# Swaps in a nanobody against a GatB/YqeY domain protein

The target is a GatB/YqeY domain-containing protein from Alphaproteobacteria.

Target sequence: MREQINQALKEAMKAKDSRKSSTLRLINAAIKDRDIAARSSDNTEGVSDDEILEILSKMVKQRIESAETYKQANRQELVDQELEEIEIIKGFLPRQLDDDESRAAVESVIKETEASGLKDMGRVMGELKARYTGQMDFGKVSSIVKDLLG

Starting nanobody, numbered sequentially: QVQLQESGGGLVQAGGSLRLSCTASGRGFGFYAMGWFRQAPGKEREFVATVSWSGYLKDYADSVKGRFTISRDNAKNTVYLQMNSLKPEDTAVYYCAASRRFSWRKAEEFDYWGQGTQVTVSS

The two are predicted to dock like this:
Amino acid sequence: MREQINQALKEAMKAKDSRKSSTLRLINAAIKDRDIAARSSDNTEGVSDDEILEILSKMVKQRIESAETYKQANRQELVDQELEEIEIIKGFLPRQLDDDESRAAVESVIKETEASGLKDMGRVMGELKARYTGQMDFGKVSSIVKDLLG
Amino acid sequence: QVQLQESGGGLVQAGGSLRLSCTASGRGFGFYAMGWFRQAPGKEREFVATVSWSGYLKDYADSVKGRFTISRDNAKNTVYLQMNSLKPEDTAVYYCAASRRFSWRKAEEFDYWGQGTQVTVSS
């Protein structure tokens, strides 16, 4: 993961693609920050590829929310900037599940874990995160799980 | 988007200490770098301190190094500025700020701002 991101940064700098370079430098800064925090907890390996996927997914979610705010404020130039950064970050994420696919995945995990009520929600969410980190919005998905278990 | 509110300002004698707090409401506090800026009357807003998302990377203006300490508590959605050995030239309105950027030293690199809290240091 890290090598792929670093290679993309080198290529963006050679191409003088300032938006892509800036976005990739932000990703590297976020990973480095988490690596330093992990070393303070005696984790000398740094953050895992799954943790990097979590960072990237949260960066996308933050930009989706900002794009909606800018759209409501009629700031289309800023919407376009957010969307461009989203596409750059998504280049390192696996395929995203749509709403129907996310619901089907939730139903499958509920069945496989034999979850029957809200007491099981943590276990179901843990399994969903194990399978789909970087592929779904777990804030939205938690609402789906709650609805199906309740 | 995040909403920021500062507290802890006031009047203090030179050599004294104050602790500023900034509480964030809204989503995603842990995904913002946090900073403090200050503005004295008739002057430009200037950088004071910044802290990374995790709290481990910190930066300070030269004028406050060794006297001020920035920290954050992500569980409480709060960033702090401990100000020791205060000088009259530290008198200003102090602003809390949040950034989604990879560099955090210039005011234009911060996307959200608090309303400010007054710090007055008397001789």
């Amino acid at each position: 993961m890290r090598e792929q991101i670093n290679q993309a940064l080198k290529e963006a700098m050679k191409a003088k693609d300032s938006r892509k370079s800036s976005t990739l430098r932000l990703i590297n800064a976020a990973i480095k920050d988490r690596d330093i925090a992990a070393r303070s907890s005696d984790n000398t390996e740094g953050v895992s590829d799954d943790e990097i996927l979590e960072i990237l997914s949260k960066m996308v979610k933050q930009r989706i929310e900002s794009a909606e705010t800018y759209k409501q404020a009629n700031r289309q130039e800023l919407v376009d900037q957010e969307l461009e950064e989203i596409e750059i970050i998504k280049g390192f994420l696996p395929r995203q599940l749509d709403d129907d696919e996310s619901r089907a995945a939730v139903e499958s995990v509920i069945k496989e874990t034999e979850a029957s009520g809200l007491k099981d929600m943590g276990r179901v969410m843990g399994e969903l995160k194990a399978r789909y980190t970087g592929q779904m919005d777990f804030g939205k998905v938690s609402s789906i799980v709650k609805d199906l278990l309740g | 988007q995040v909403q920021l509110q500062e507290s802890g300002g006031g009047l203090v004698q030179a050599g004294g200490s104050l602790r500023l707090s900034c509480t964030a409401s809204g989503r995603g506090f842990g995904f913002y770098a946090m900073g403090w800026f200050r503005q004295a009357p008739g002057k430009e807003r200037e950088f004071v301190a910044t802290v990374s998302w995790s709290g481990y990377l910190k930066d300070y203006a030269d004028s406050v190094k060794g006297r001020f300490t920035i920290s954050r508590d992500n569980a409480k959605n709060t960033v702090y500025l401990q100000m020791n050995s205060l000088k009259p030239e530290d008198t200003a309105v102090y602003y809390c700020a949040a950034s989604r950027r990879f560099s955090w030293r210039k005011a234009e690199e911060f996307d959200y701002w608090g309303q400010g809290t007054q710090v007055t240091v008397s001789s």

All structures and effects on binding here are computed, not measured.

## Y56->L

How would binding shift if the binder took on Y56->L? It is predicted to weaken. In CDR2, Y56 rests against the target's I36, A37 and S40. Leucine is hydrophobic but shorter, with no ring or hydroxyl, and may cover this patch less well. The mutant cannot be placed reliably, so the starting design remains the incumbent.

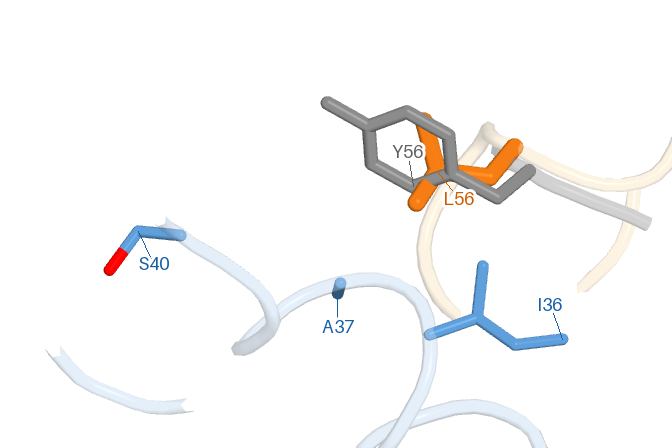
Y56->L beside target I36, A37 and S40, with the old side chain gray, the new one orange and target residues blue. Throughout, dashed lines are the polar contacts of just the one model drawn; the text follows the consensus of the predictions, so the two can differ.

## F31->Q

Is predicted binding increased, decreased or unchanged by F31->Q? Sharply decreased. F31 in CDR1 leans on target K58, and its backbone hydrogen-bonds to Q62. Neutral, polar glutamine plausibly gives up that packing without a compensating attraction, though the mutant's position is uncertain.

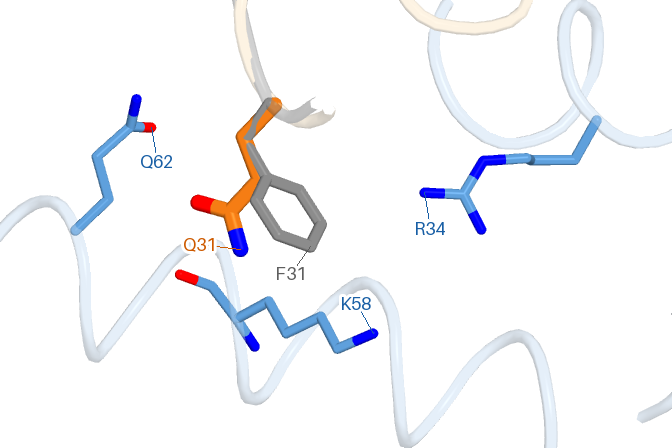
F31->Q overlaid on the earlier pose, near target R34, K58 and Q62.

## Y56->I + R100->W + F102->Y + Y112->F

Does this set make the nanobody a weaker binder? Yes, much weaker in the prediction, with no dependable placement. In CDR3, R100 forms a salt bridge with target E82, which tryptophan cannot keep. F102 lies against target S22, R25 and L26, Y112 grazes S66, and Y56 covers its patch around I36. No single swap can be blamed.

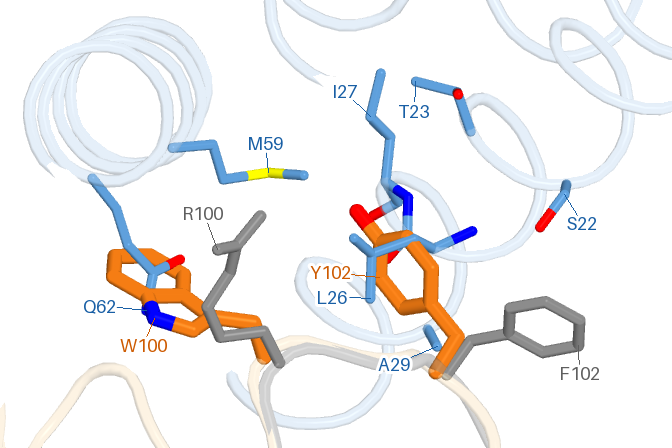
R100->W and F102->Y overlaid on the earlier pose, near target S22, L26, M59 and Q62.

## G28->T + F31->T

If we make these CDR1 swaps, do we lose affinity? Yes, predicted affinity falls, and the binding geometry becomes unclear. G28 has no lasting target contact, but replacing glycine can restrict a loop. Threonine at 31 offers target K58 neither a broad ring nor an opposite charge. Either could matter.

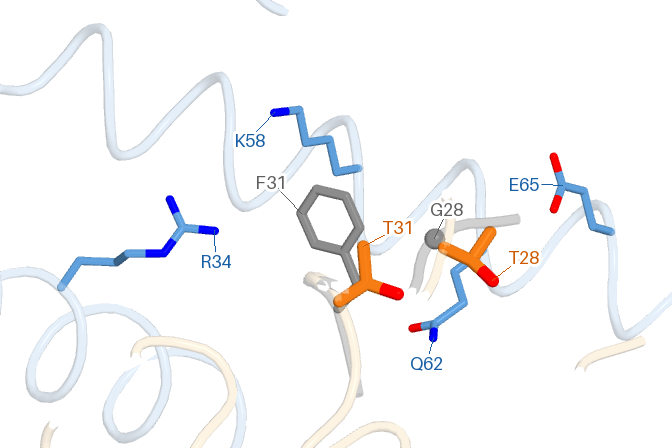
G28->T and F31->T overlaid on the earlier pose, near target K58, Q62 and E65.

## F102->Y

How would binding respond to F102->Y alone? It is predicted to strengthen, and this mutant becomes the incumbent. Tyrosine meets the same target residues as phenylalanine, S22, R25 and L26, while binder R100 stops resting on Q62. A hydroxyl may suit this partly polar patch, but the contacts do not explain the gain.

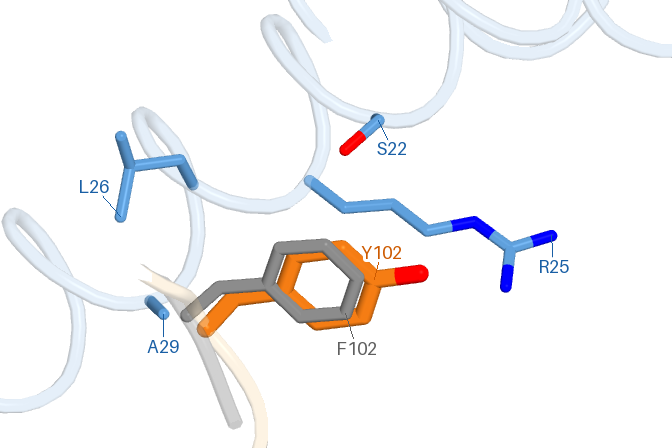
F102->Y beside target S22, R25, L26 and A29.

## F31->D + A33->I

Does F31->D + A33->I increase, decrease or preserve binding? The prediction is an increase, and both swaps are carried forward. D31 replaces the ring's packing with a salt bridge to target K58 and keeps the backbone bond to Q62. I33, also in CDR1, brushes target L26, whereas alanine made no lasting contact.

Elsewhere, binder R100 regains Q62 and bonds through its backbone to R63, binder R27 loses its salt bridge to E65, and binder R101 nears the like-charged R19. Charge pairing could explain why aspartate fares better than glutamine or threonine, but it is not tested alone.

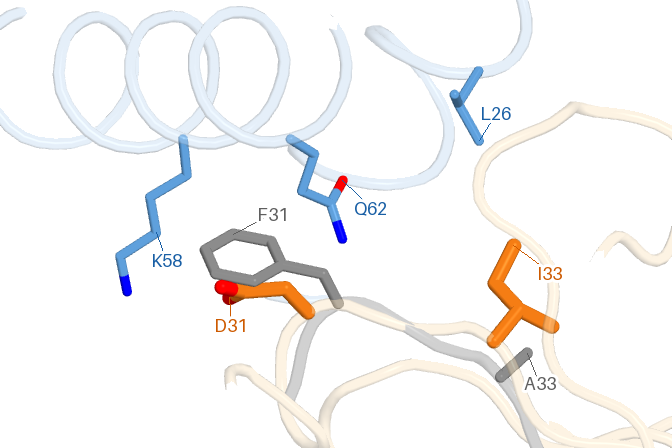
F31->D and A33->I beside target L26, K58 and Q62.

## S52->R + R100->P

Is the nanobody a weaker binder with S52->R + R100->P? Yes, it is predicted to be far weaker, with no clear docking position. Little S52 in CDR2 hydrogen-bonds to target D33, where arginine may be too bulky despite its complementary charge. Proline at 100 cannot bridge to target E82 and constrains a backbone that bonds to R63.

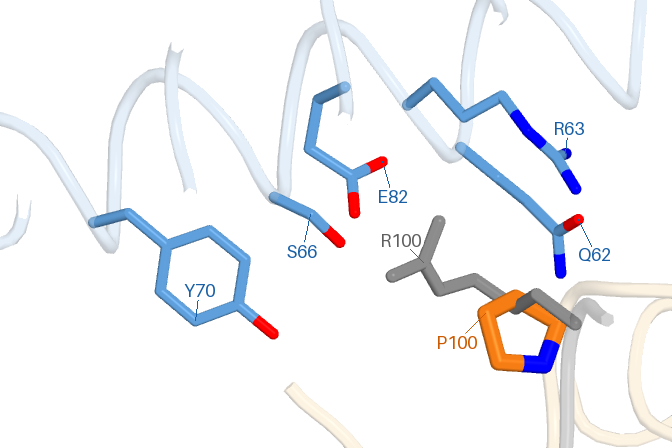
R100->P overlaid on the earlier pose, near target Q62, R63 and E82.

## W53->Y + Y102->M

Do these two swaps cost affinity? Yes, computed affinity drops steeply, and the mutant's placement is unresolved. W53 in CDR2 spreads over target L26, A29, A30 and D33, a largely nonpolar helix face that tyrosine may cover less fully. Methionine simultaneously replaces the ring against target R25 and L26, so the effects cannot be separated.

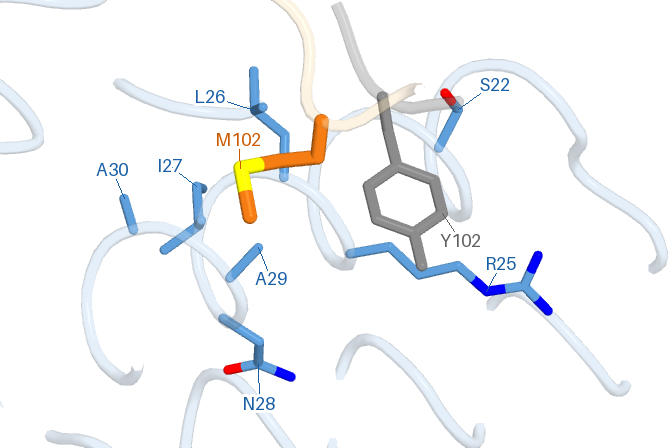
Y102->M overlaid on the earlier pose, near target S22, R25 and L26.

## S54->G + R101->E

Which way would binding move with S54->G + R101->E? It is expected to weaken greatly, and no trustworthy arrangement emerges. S54 in CDR2 hydrogen-bonds to target D33 through both backbone and side chain, and glycine lacks that side chain. R101 in CDR3 forms salt bridges with target E82 and E85. Glutamate would probably repel them, even with the positive R19 nearby.

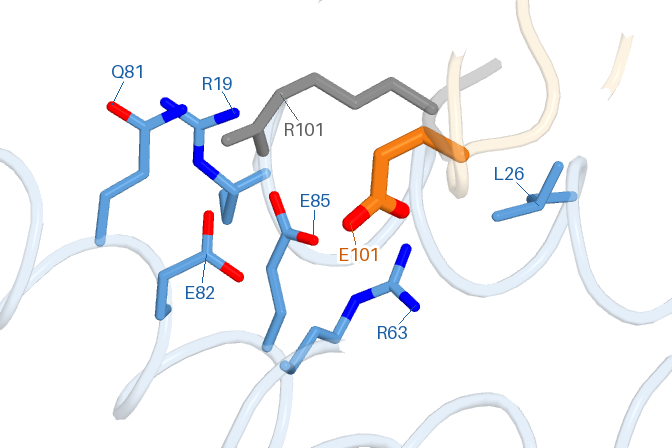
R101->E overlaid on the earlier pose, near target R19, E82 and E85.

## R101->L + Y102->R

Is binding raised, lowered or unchanged by R101->L + Y102->R? Greatly lowered, according to the prediction. R102 takes over the salt bridges to target E82 and E85, but sits near the positive R63 and abandons R25 and L26. L101 turns to target M59 and Q62, with a backbone bond to R63. Binder D31 and R100 lose their backbone bonds to the target. Keeping the salt bridges apparently does not compensate for this rearrangement.

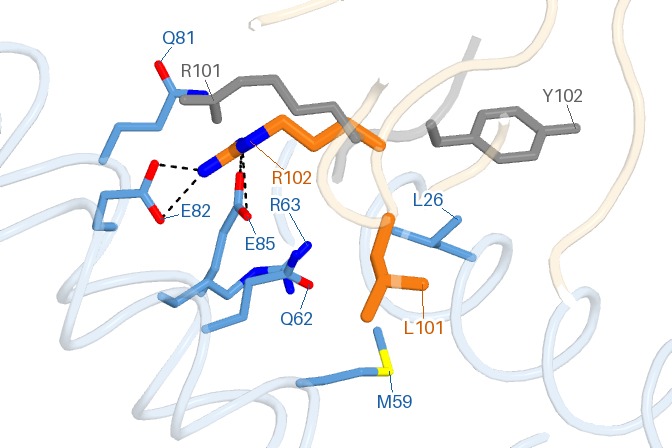
R101->L and Y102->R, with the old binder overlaid on the new pose, near target L26, M59, R63, E82 and E85.

## Y56->F

Does Y56->F make a weaker binder? Yes, the predicted loss is large. Phenylalanine still lies against target I36, A37 and S40, yet binder D31 loses its backbone bond to Q62 and binder W104 leaves A29. Together with the leucine result, this suggests that the hydroxyl matters, although the contacts do not show why.

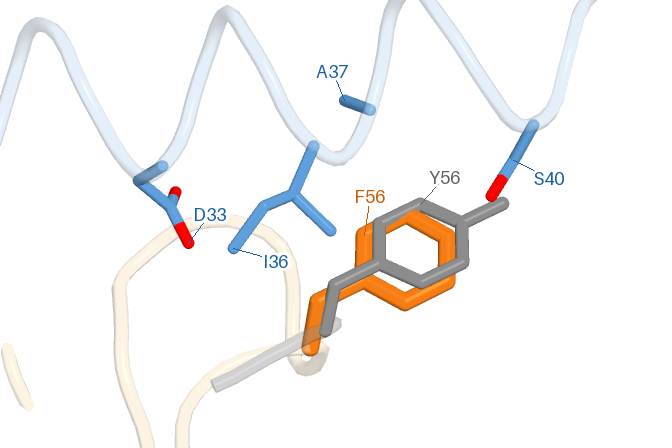
Y56->F beside target D33, I36, A37 and S40.

## S54->K + L57->W + R100->I + Y102->D

If we make all these swaps, is affinity lost? Yes, modelled affinity falls sharply, leaving the geometry in doubt. Lysine replaces the serine bonded to target D33, and tryptophan may crowd the site where CDR2's L57 meets D33 and I36. Isoleucine cannot keep R100's bridge to target E82, and aspartate puts charge beside the nonpolar L26. Any of these could contribute.

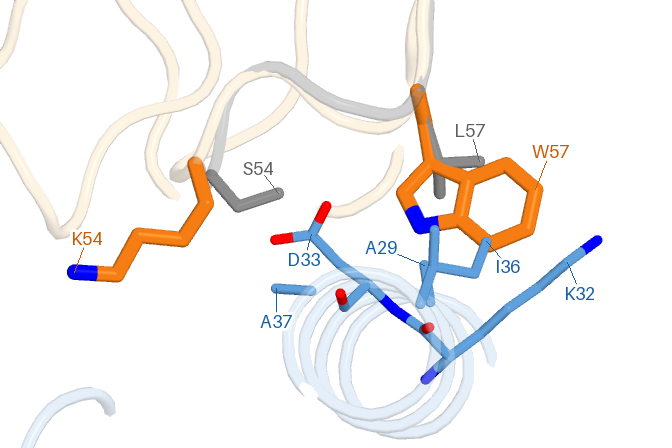
S54->K and L57->W overlaid on the earlier pose, near target K32, D33, I36 and A37.

## R101->T

How would binding shift with R101->T? It is predicted to weaken greatly, with no reliable placement. Short, neutral threonine cannot reproduce the salt bridges to target E82 and E85. This isolated swap suggests that arginine's reach and charge outweigh any repulsion from target R19, consistent with the glutamate and leucine mutants.

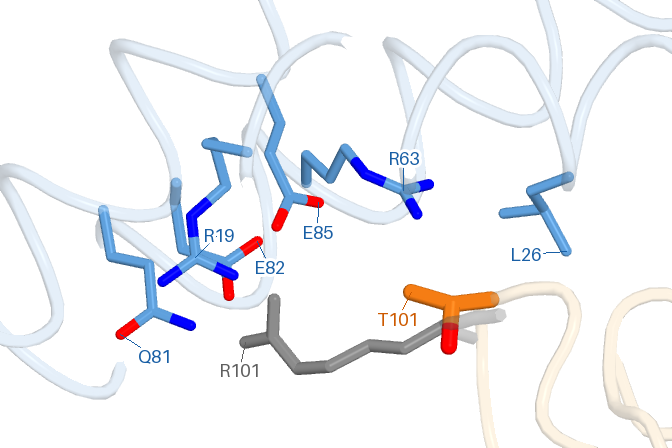
R101->T overlaid on the earlier pose, near target R19, E82 and E85.

## I33->V

Would you class binding after I33->V as increased, decreased or unchanged? It is predicted to be about unchanged, so the incumbent keeps I33. The shorter valine loses the faint touch on target L26, which suggests that this contact contributes little.

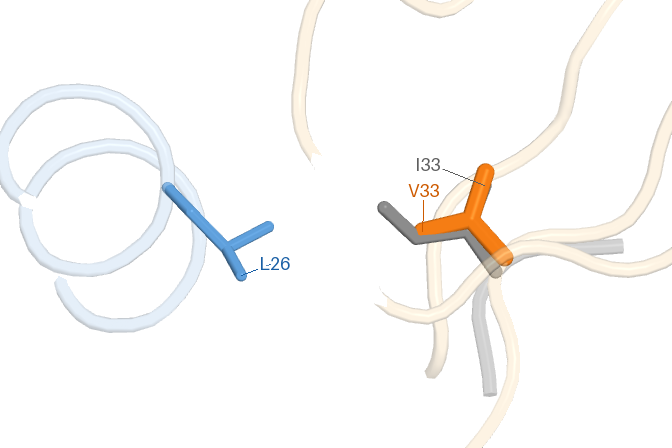
I33->V beside target L26.

## S54->F + S99->T + Y102->L + F110->Y

Does this combination weaken the binder? No, predicted binding is stronger, and all four swaps are kept. F54 gives up serine's side-chain bond to target D33 but retains the backbone bond and lies against D33, R34 and A37. L102 keeps target L26 and exchanges R25 for S22 and E85. CDR3 positions 99 and 110 make no lasting target contact before or after.

Binder W53 and Y56 gain backbone bonds to D33, and binder L57 trades I36 for A29. Binder D31 loses its bond to Q62, and Y56 leaves S40. A closer CDR2 fit may explain the gain, but no swap is isolated.

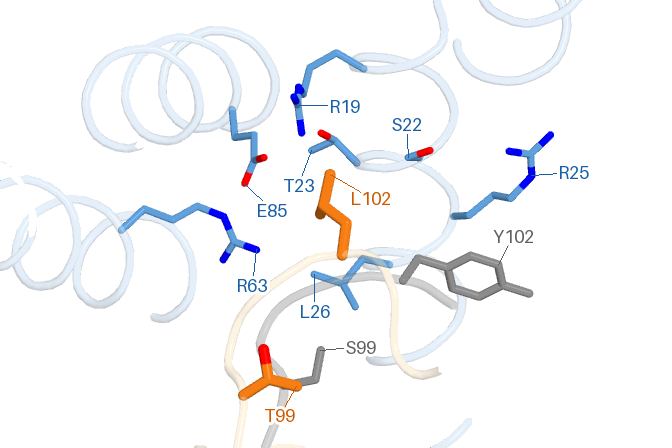
Y102->L and S99->T beside target S22, R25, L26 and E85.

## The resulting design

This last mutant is the best overall, predicted to bind far better than the start, with a confidently modelled interface.

Its sequence: QVQLQESGGGLVQAGGSLRLSCTASGRGFGDYIMGWFRQAPGKEREFVATVSWFGYLKDYADSVKGRFTISRDNAKNTVYLQMNSLKPEDTAVYYCAATRRLSWRKAEEYDYWGQGTQVTVSS

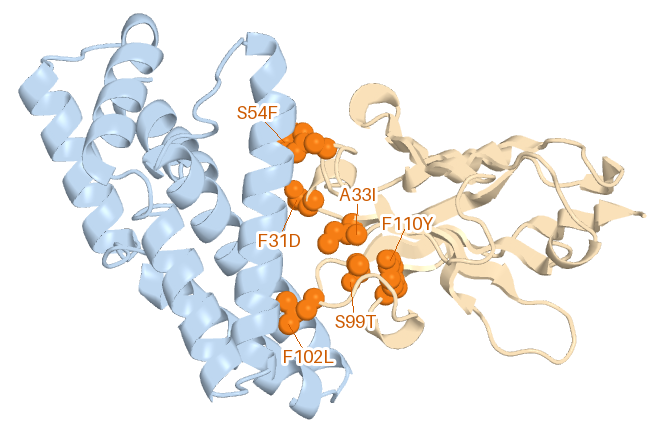
The final complex, with the target pale blue, the binder pale orange and side chains that differ from the start as orange spheres.

## What the target wants

The predictions favor broad coverage of the target helix from L26 to A37. Binder W53, F54 and Y56 supply rings while their backbones hydrogen-bond to target D33, as does the small S52. Binder L57, L102 and W104 add nonpolar bulk around target L26 and A29. Position 102 accommodates tyrosine, or leucine alongside other swaps.

They also favor complementary charge: an acid at binder 31 facing target K58, and arginines at 100 and 101 near the target's glutamates. In the final model, R100 bridges to target E65, R101 hydrogen-bonds to Q81, and binder D111 hydrogen-bonds to Y70.

Single swaps argue against leucine or phenylalanine at 56, glutamine at 31 and threonine at 101. With less certainty, combined swaps argue against replacing R100, enlarging S52, shrinking W53 or putting a charge at 102.